Design review of a minibinder against the glycerol-3-phosphate regulon repressor

The starting design is a 76-residue minibinder that rests its first and fourth helices on a mostly helical face of the glycerol-3-phosphate regulon repressor from Pseudomonadota. All structures and binding outcomes here are computed predictions, not measurements.

Target sequence, possibly one domain of the protein: MTRYSKTQRVRRIIEMLDVNHSTTINQLAEYFTVSHMTIRRDIEELQKNGQVKVIFGGQVIKGFINESPEYKDKAQHHIAWKKEIALQAYKLLRPGEIVFMDGGTTVKQLAWLIDIPLTVITNDISTAYILNDRPNIKLLICPGELVRESRSAYCTETLRYLSEHYTDLAFIGADGFDENYGAMTTTQSKADCKWMAMSRAAKSVLLVDKSKHNVFCHYKITDLAEFSQVIVNSDSLMR

Starting design: SPRRSSDAQIERALRRFIELLKKAGYDALRELDLDELFASASSIDEKADAVLDYIEERGADKVLRLVSSFLRRVMQ

Predicted structure:
């Protein structure tokens, strides 16, 4: 089909956003072979109806996510990608280092791989559970109330504890990332703790799989360039 | 030799670090207004000195160590 009716075009735009998370007026005009003004009109109508949002930089999205998926659901998705990311992260570890491990199912996959002497600081009960029985790990658990969805602490006591500890490496997760909007998460307290942990580390490493690419959240952790390294599955060309 | 980060980047990081220490409950910083403190400072070095002087005047040795170590790192 080389031509779309307005109704078909609008439906297809929503379908593309369900798969790709974001698009632009330029990309849509090219895809449908119509003018930018035609696409702009379509997007304006969709926005009036509450079906899309246009954000800074001209990107079109369905909306910002307000909550992370539940931990058990995330743990079942993209396991192969998370294992690939964890293998790359493992190569950064050196015996005797002090390492912060953030919450999240991607960082948890690294915990399963650890087999060298380390001091590990974590705010995540799942990571602590995995490492608890390993005699060559000195395990420090961040204090504070656990967030039910993530099984991790991100409260005031957690923030204070993180401010007081220097690390060689910090492995940080995110709920979304974008080259322009940076690494993002769903609450200010998560963003604050994640930033503090990375700012107190000699090296900070963002661990995210491709399903988080162009997923937008309300709270910015920081720009991608501020991490020492960003590890994404398969095409880890990002610096 | 030139620093890894610009003065603007360093100031943004310092402001965020101080704000988060306030959230973390370090009482010595509760009354600190960085806009007021920086009003007469023209360089990032002067701004860093002003923050350290403020903390030292209040006798907050732990906070002084935290901010000093942060500044040494971010200003390298």
């Amino acid at each position: 089909m080389t031509r779309y009716s307005k109704t078909q075009r609008v439906r297809r735009i929503i379908e593309m956003l369900d798969v790709n998370h974001s698009t632009t007026i330029n990309q849509l005009a090219e895809y449908f072979t119509v003018s930018h003004m035609t696409i702009r009109r379509d997007i304006e109508e969709l926005q009036k109806n509450g079906q899309v949002k246009v954000i800074f930089g001209g990107q079109v999205i369905k909306g910002f996510i307000n909550e992370s998926p539940e931990y058990k659901d995330k743990a079942q998705h993209h396991i192969a990608w998370k294992k690939e990311i964890a293998l790359q992260a493992y190569k950064l570890l050196r015996p005797g280092e002090i390492v912060f491990m953030d919450g999240g199912t991607t960082v948890k996959q690294l915990a399963w791989l650890i087999d060298i002497p380390l001091t590990v600081i974590t705010n995540d009960i799942s990571t602590a559970y995995i490492l608890n029985d390993r005699p060559n790990i000195k395990l420090l658990i961040c204090p504070g109330e656990l967030v039910r969805e993530s099984r991790s602490a991100y409260c005031t006591e957690t923030l204070r504890y993180l401010s007081e500890h220097y690390t060689d490496l910090a492995f940080i997760g995110a709920d979304g990332f974008d080259e322009n909007y940076g690494a993002m998460t769903t609450t200010q307290s998560k963003a604050d703790c994640k930033w503090m942990a990375m700012s107190r580390a000699a090296k900070s490493v963002l661990l995210v799989d491709k399903s988080k690419h162009n997923v937008f959240c309300h709270y910015k952790i920081t720009d991608l360039a501020e991490f020492s390294q960003v590890i994404v599955n398969s095409d880890s060309l990002m610096r | 030799s030139p620093r890894r980060s610009s003065d603007a980047q360093i100031e943004r990081a310092l402001r965020r670090f101080i704000e988060l220490l306030k959230k973390a409950g370090y009482d010595a910083l509760r009354e600190l207004d960085l806009d007021e403190l920086f009003a007469s400072a023209s360089s990032i070095d002067e701004k860093a000195d002003a923050v350290l002087d403020y903390i030292e005047e209040r006798g907050a040795d732990k906070v002084l160590r935290l901010v000093s170590s942060f500044l040494r790192r971010v200003m390298q």

Along binder helix 1, Arg16, Phe17 and Leu20 gather around the target's Trp195, with the latter two also covering Met196. Arg16 hydrogen-bonds to the target backbone at Ile221, and binder Lys23 forms a salt bridge with target Asp192. Where the helix turns into a loop, Ala24, Gly25 and Tyr26 meet the target's Arg160. From binder helix 4, Lys62, Ser69, Phe70 and Arg73 reach the target's Glu164, Arg200, Trp195 and Ala201, respectively. Each variant is made from the running best and compared with it, beginning with this design.

1. Binder Gln9 goes to Ala and Phe17 to Gly, both in helix 1. Gln9 only grazes target Glu226, whereas Phe17 lies against Trp195, Met196 and Arg200. The pair is predicted to be harmful and is not kept. Ala9 has no lasting contact, and Gly17 scarcely reaches Trp195. Losing the aromatic ring is the likelier cause, since glycine leaves a hydrophobic patch uncovered and also tends to destabilize helices, though the substitutions are not tested separately.

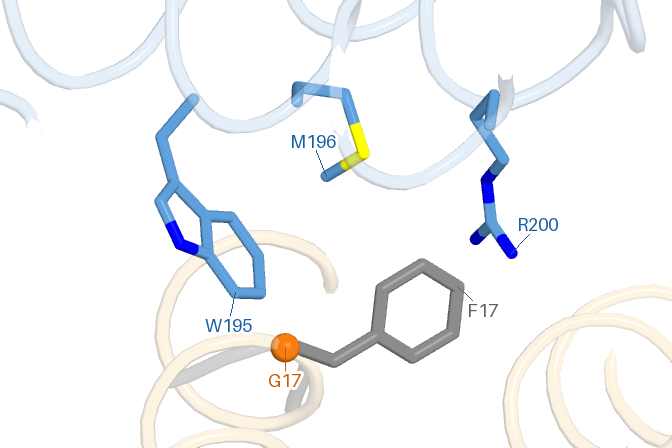
Phe17 to Gly, with the old side chain in gray, the new residue in orange and target Trp195, Met196 and Arg200 in blue. These views use one predicted model apiece and draw its polar contacts as dashes; the text follows the consensus of the predictions, so the two can differ.

2. This variant combines Phe17 to Trp with Lys62 to Arg in helix 4. Phe17 occupies the patch around target Trp195, and Lys62 is salt-bridged to Glu164. The modelled interaction gets much weaker, so the starting design stays. The binder adopts a different pose, with Trp17 against target Leu87 and Arg62 hydrogen-bonding to the backbone of Tyr90 and Leu93. The larger indole may not fit where the phenyl ring sits, although a contribution from Arg62 cannot be excluded.

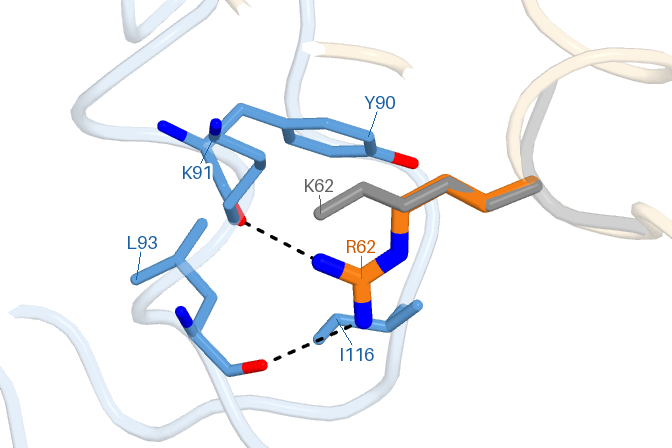
Lys62 to Arg near target Tyr90, Lys91, Leu93 and Ile116, with the old binder laid onto the new pose.

3. Phe17 to Tyr comes with Leu21 to Asn, one helical turn along. Phe17 contacts target Trp195, Met196 and Arg200, while Leu21 brushes Ser163 and Met196. Together they are predicted to be very damaging, and neither is retained. Both new side chains hydrogen-bond to Arg200, but Tyr17 no longer covers Met196, and binder Ser69 loses its own bond to Arg200. The new polar groups probably do not repay the cost of shedding water and disturbing nonpolar packing.

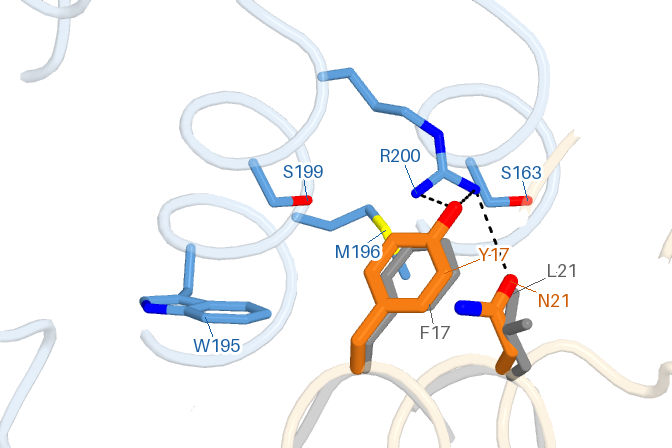
Phe17 to Tyr and Leu21 to Asn among target Ser163, Trp195, Met196 and Arg200.

4. In helix 4, Leu66 changes to Ile. The leucine makes only glancing contact with target Ser163, Glu164, Tyr166 and Arg200. The substitution is predicted to be helpful, and this variant becomes the running best. Ile66 settles against Glu164, while binder Tyr26 gives up its packing on that residue. Branching closer to the backbone may place the same nonpolar bulk more snugly against the target.

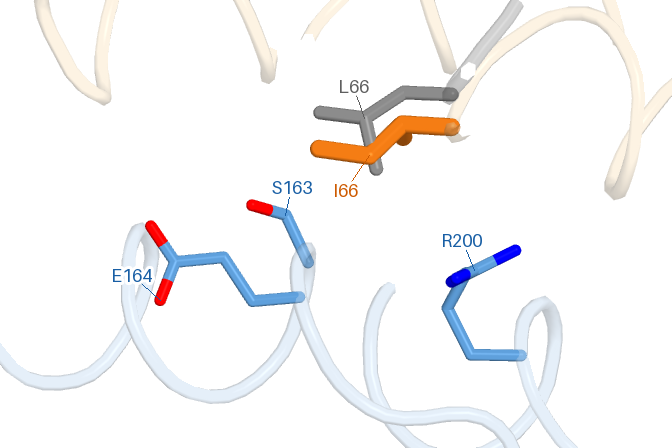
Leu66 to Ile beside target Ser163, Glu164 and Arg200.

5. Arg16 to Trp replaces the helix 1 side chain that lies on target Trp195 and hydrogen-bonds to the backbone of Ile221. It is predicted to be severely harmful and is dropped. The binder can no longer be placed reliably, so there are no new contacts to interpret. A rigid indole presumably cannot reproduce arginine's combination of reach, hydrogen bonding and positive charge beside an aromatic ring.

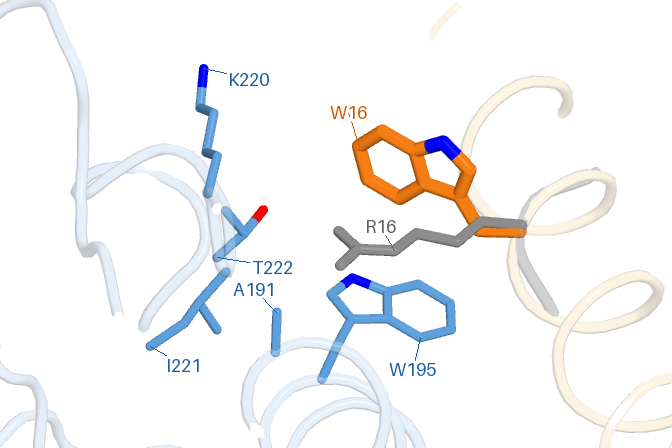
Arg16 to Trp, overlaid on the earlier pose, with target Trp195, Lys220 and Ile221.

6. Two helix 1 alanines change, Ala13 to Tyr and Ala24 to Asp. Ala13 just reaches target Trp195; Ala24 nestles against Leu159 and Arg160, with its backbone hydrogen-bonded to the latter. The modelled interaction becomes far weaker, and the running best stands. No dependable pose emerges. Aspartate may be hard to bury beside Leu159, even with an arginine nearby, or tyrosine may crowd Trp195; this variant cannot distinguish the two.

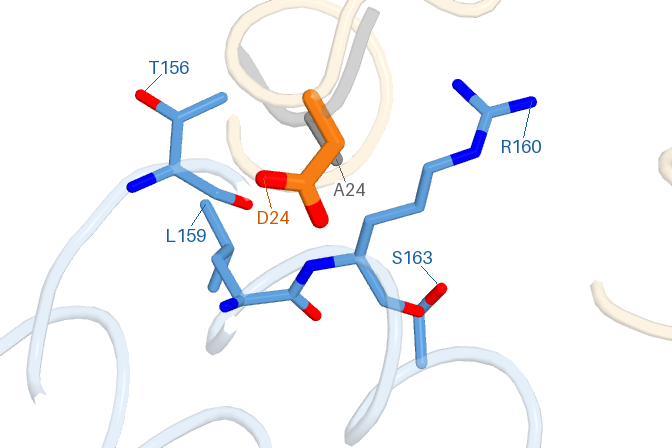
Ala24 to Asp, overlaid on the earlier pose, with target Thr156, Leu159, Arg160 and Ser163.

7. Ser69 to Tyr alters a helix 4 residue that hydrogen-bonds to target Arg200. The substitution is predicted to be tolerated, with essentially no change, and is not carried forward. Tyr69 instead leans on target Tyr166 and hydrogen-bonds to it. The position seems to have room for a large side chain, with one interaction traded for another of similar worth.

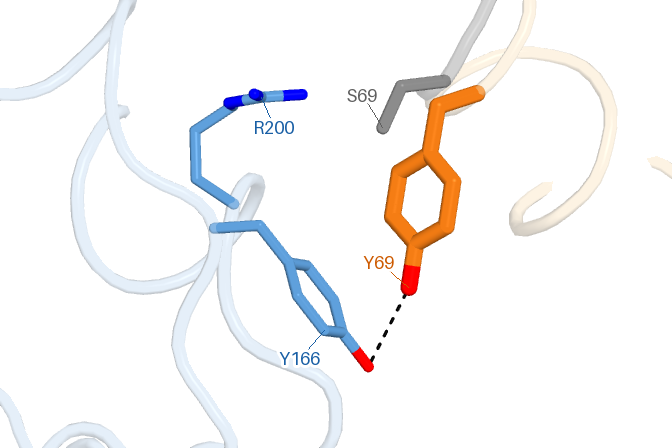
Ser69 to Tyr with target Tyr166 and Arg200.

8. Arg16 to Phe is paired with Lys62 to Asn. The arginine engages target Trp195 and Ile221, and the lysine pairs with Glu164. This combination is predicted to be highly damaging and is set aside. The binder's placement becomes uncertain. Phenylalanine cannot donate the hydrogen bond to Ile221 and asparagine cannot form a salt bridge, so each helix plausibly loses an anchor.

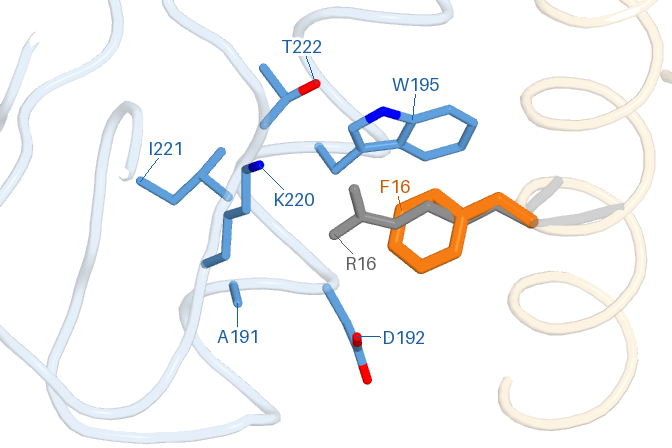
Arg16 to Phe, overlaid on the earlier pose, with target Asp192, Trp195 and Ile221.

9. Arg16 goes to Ile, and Tyr26, in the loop, goes to Asp. Arg16 spans target Trp195 and Ile221, while Tyr26 rests on Arg160 and hydrogen-bonds to Ser163 and Glu164. The modelled interaction weakens greatly, and both substitutions are discarded. With no trustworthy pose, the reason is conjecture: isoleucine lacks arginine's long polar reach, and Asp26 would bring negative charge near Glu164.

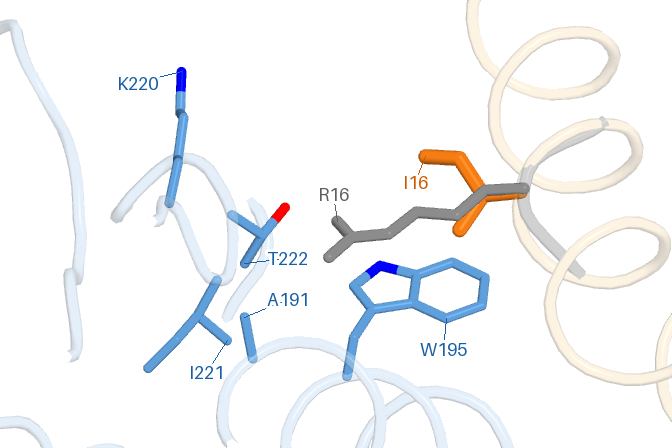
Arg16 to Ile, overlaid on the earlier pose, with target Ala191, Trp195 and Ile221.

10. Helix 4 takes Ser69 to Asp and Arg73 to Lys. In the running best, Ser69 hydrogen-bonds to target Arg200 and Arg73 lies against Tyr166. The pair is predicted to be advantageous and joins Ile66 in the running best. Asp69 forms a salt bridge with Arg200, and Lys73 hydrogen-bonds to the target backbone at Met198 and Ala201. Binder Phe17, Leu21 and Ile66 also gain packing against Ser199, Met196 and Arg200, respectively. A charge pair, together with an amine suited to the exposed carbonyls at the end of a target helix, may seat the binder more closely, but neither substitution can be credited alone.

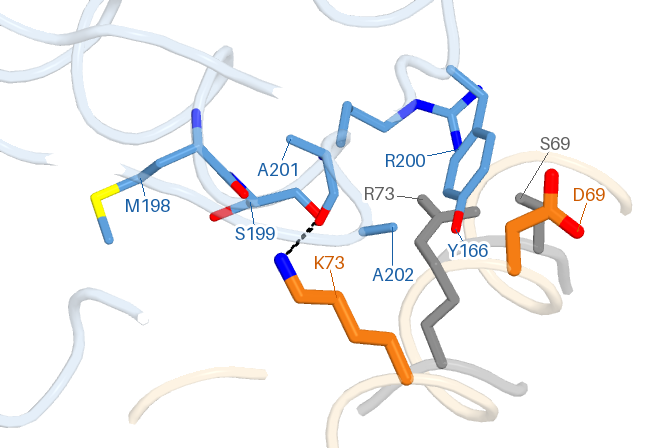
Ser69 to Asp and Arg73 to Lys with target Tyr166, Met198, Arg200 and Ala201.

11. Lys23 to Tyr changes a helix 1 residue that runs along target Leu159 and forms a salt bridge with Asp192. It is predicted to be very harmful, so the lysine stays. The prediction settles on no reliable binding arrangement. Lysine probably suits this spot because it offers a nonpolar stem to Leu159 and a positive tip to Asp192, whereas tyrosine is bulkier and uncharged.

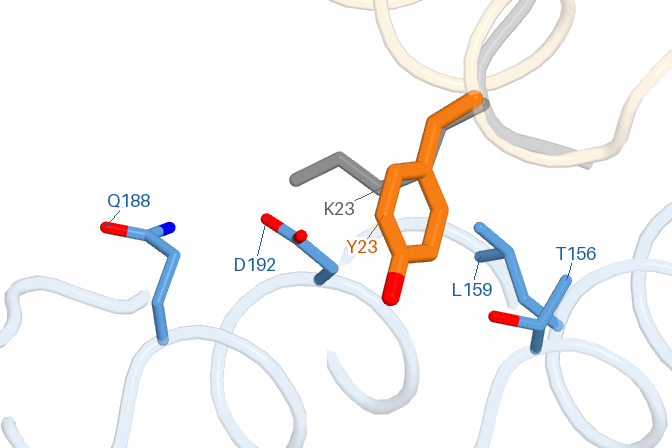
Lys23 to Tyr, overlaid on the earlier pose, with target Leu159, Gln188 and Asp192.

12. Arg16 to Lys accompanies Leu20 to Arg. Both original residues touch target Trp195, with Arg16 also bonding to Ile221 and Leu20 contacting Asp192 and Met196. The modelled interaction gets much weaker, and the variant is not kept. Lys16 stays on Trp195 but misses Ile221, while Arg20 gains a salt bridge to Asp192 and leaves Met196. The bridge from binder Asp69 to target Arg200 also disappears. The new charge pair apparently cannot make up for the lost bonds and hydrophobic fit.

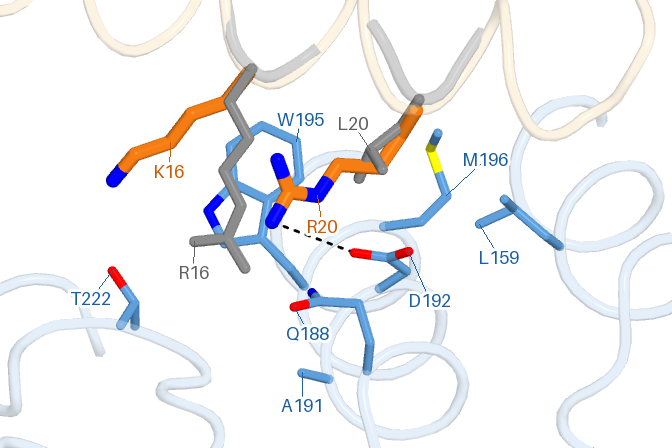
Arg16 to Lys and Leu20 to Arg with target Leu159, Asp192, Trp195 and Met196.

13. Here the substitutions are Leu20 to Val and Lys62 to Arg. Leu20 sits against target Asp192, Trp195 and Met196, and Lys62 pairs with Glu164 close to the like-charged Arg160. The combination is predicted to be harmful, leaving the running best unchanged. Val20 keeps the same neighbors and adds Leu159, and Arg62 keeps the salt bridge, although binder Phe17 loses its packing on Arg200. These contacts do not clearly explain the decline; valine's poorer fit to helical structure may contribute.

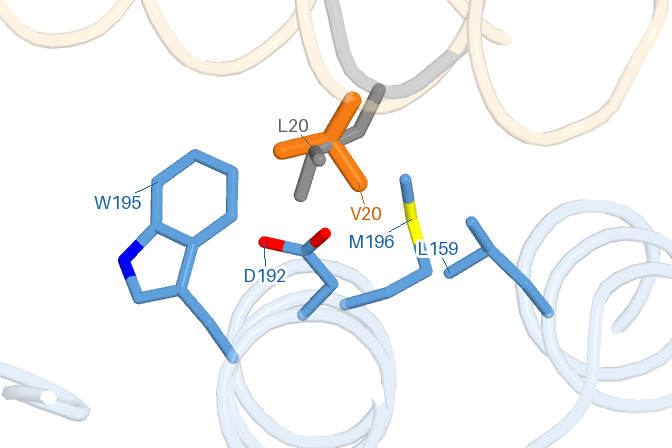
Leu20 to Val with target Leu159, Asp192, Trp195 and Met196.

14. Arg16 to Glu is combined with Ile66 to Leu, which restores the starting residue there. Arg16 holds target Trp195 and Ile221, and Ile66 now rests on Arg200. The pair is predicted to be severely damaging and is dropped. No well-defined pose remains. Undoing variant 4 probably costs something, but the charge reversal is the stronger suspect, since glutamate cannot donate a hydrogen bond to a backbone carbonyl and is a poor partner for an aromatic face.

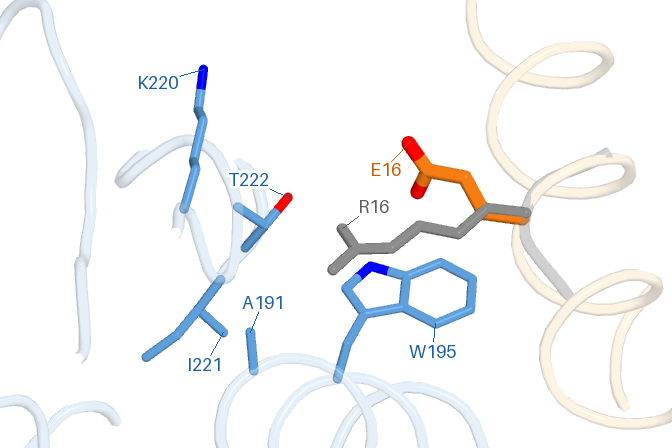
Arg16 to Glu, overlaid on the earlier pose, with target Trp195, Lys220 and Ile221.

15. Arg16 becomes Ala, and Phe70 in helix 4 becomes Gln. Both original side chains touch target Trp195, with Arg16 also reaching Ile221 and Phe70 reaching Ser199. The modelled interaction is far weaker, and neither substitution is retained. The binder's position is left unresolved. Shortening one side chain and making the other polar likely strips packing from Trp195, though their shares are unknown.

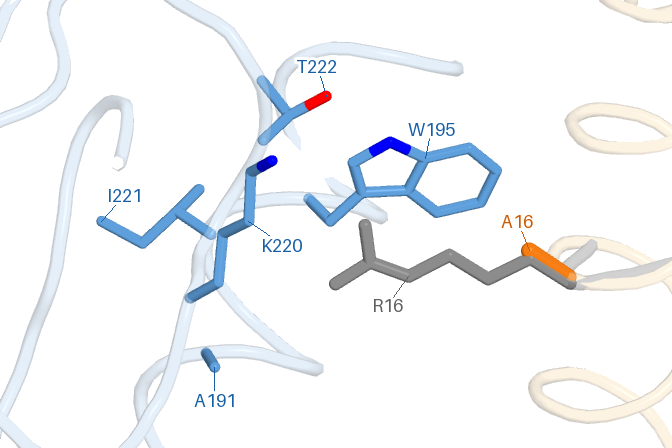
Arg16 to Ala, overlaid on the earlier pose, with target Trp195, Ile221 and Thr222.

16. Ser5 to Phe, in the N-terminal loop, comes with Ala13 to Met in helix 1. Ser5 has no persistent target contact, and Ala13 only skims Trp195. The modelled interaction gets stronger, and both substitutions enter the running best. Phe5 lies against target Glu226, and Met13 touches both Trp195 and Glu226. Binder Arg4 now hydrogen-bonds to the target backbone at Ala225, Glu226 and Phe227. The larger side chains appear to extend the interface and steady the loop, although their separate contributions are not resolved.

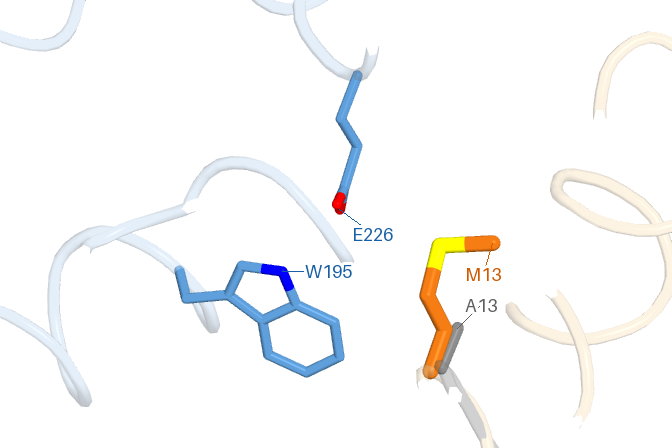
Ala13 to Met with target Trp195 and Glu226.

Variant 16 is the best design overall. It carries Ser5 to Phe, Ala13 to Met, Leu66 to Ile, Ser69 to Asp and Arg73 to Lys. Its modelled interaction is far stronger than that of the starting design, and its interface is predicted with confidence.

Final design: SPRRFSDAQIERMLRRFIELLKKAGYDALRELDLDELFASASSIDEKADAVLDYIEERGADKVLRIVSDFLRKVMQ

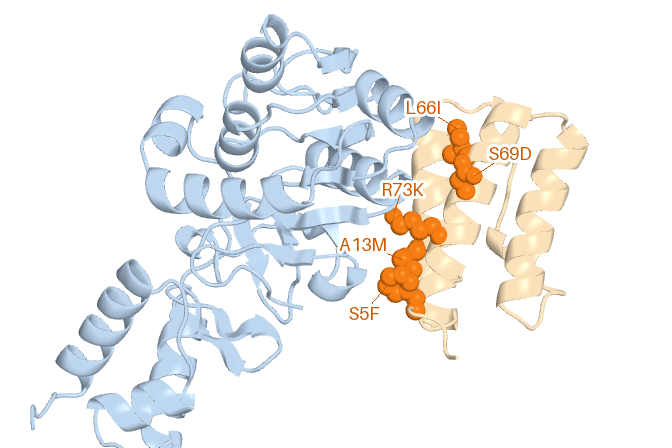
The whole final complex, with the target in pale blue, the binder in pale orange and side chains that differ from the start as orange spheres.

The predictions favor a binder that covers target Trp195 and Met196 with well-fitted nonpolar side chains, here Phe17, Leu20 and Phe70, supported by Met13 and Leu21. Beside them, they favor arginine at binder position 16, which both lies on Trp195 and reaches the Ile221 backbone. Every variant that replaces it is predicted to be much weaker, although only tryptophan is tested alone.

Around that center, the favored designs match the target's charges, with binder Lys23 facing Asp192, Lys62 facing Glu164 and Asp69 facing Arg200. They also keep the small Ala24 and aromatic Tyr26 against target Arg160, prefer isoleucine to leucine at position 66, and bond to the target backbone through Lys73 and Arg4. Phe5 and Met13 together extend the packing toward target Glu226.

The predictions argue most directly against swapping Arg16 or Lys23 for an aromatic residue. Paired substitutions also caution against removing or enlarging the Phe17 ring, shortening Leu20, adding polar groups at binder positions 17, 20 and 21, or placing acids at 24 and 26. In these models, a new hydrogen bond or salt bridge is favored when the packing around target Trp195 and Met196 stays intact.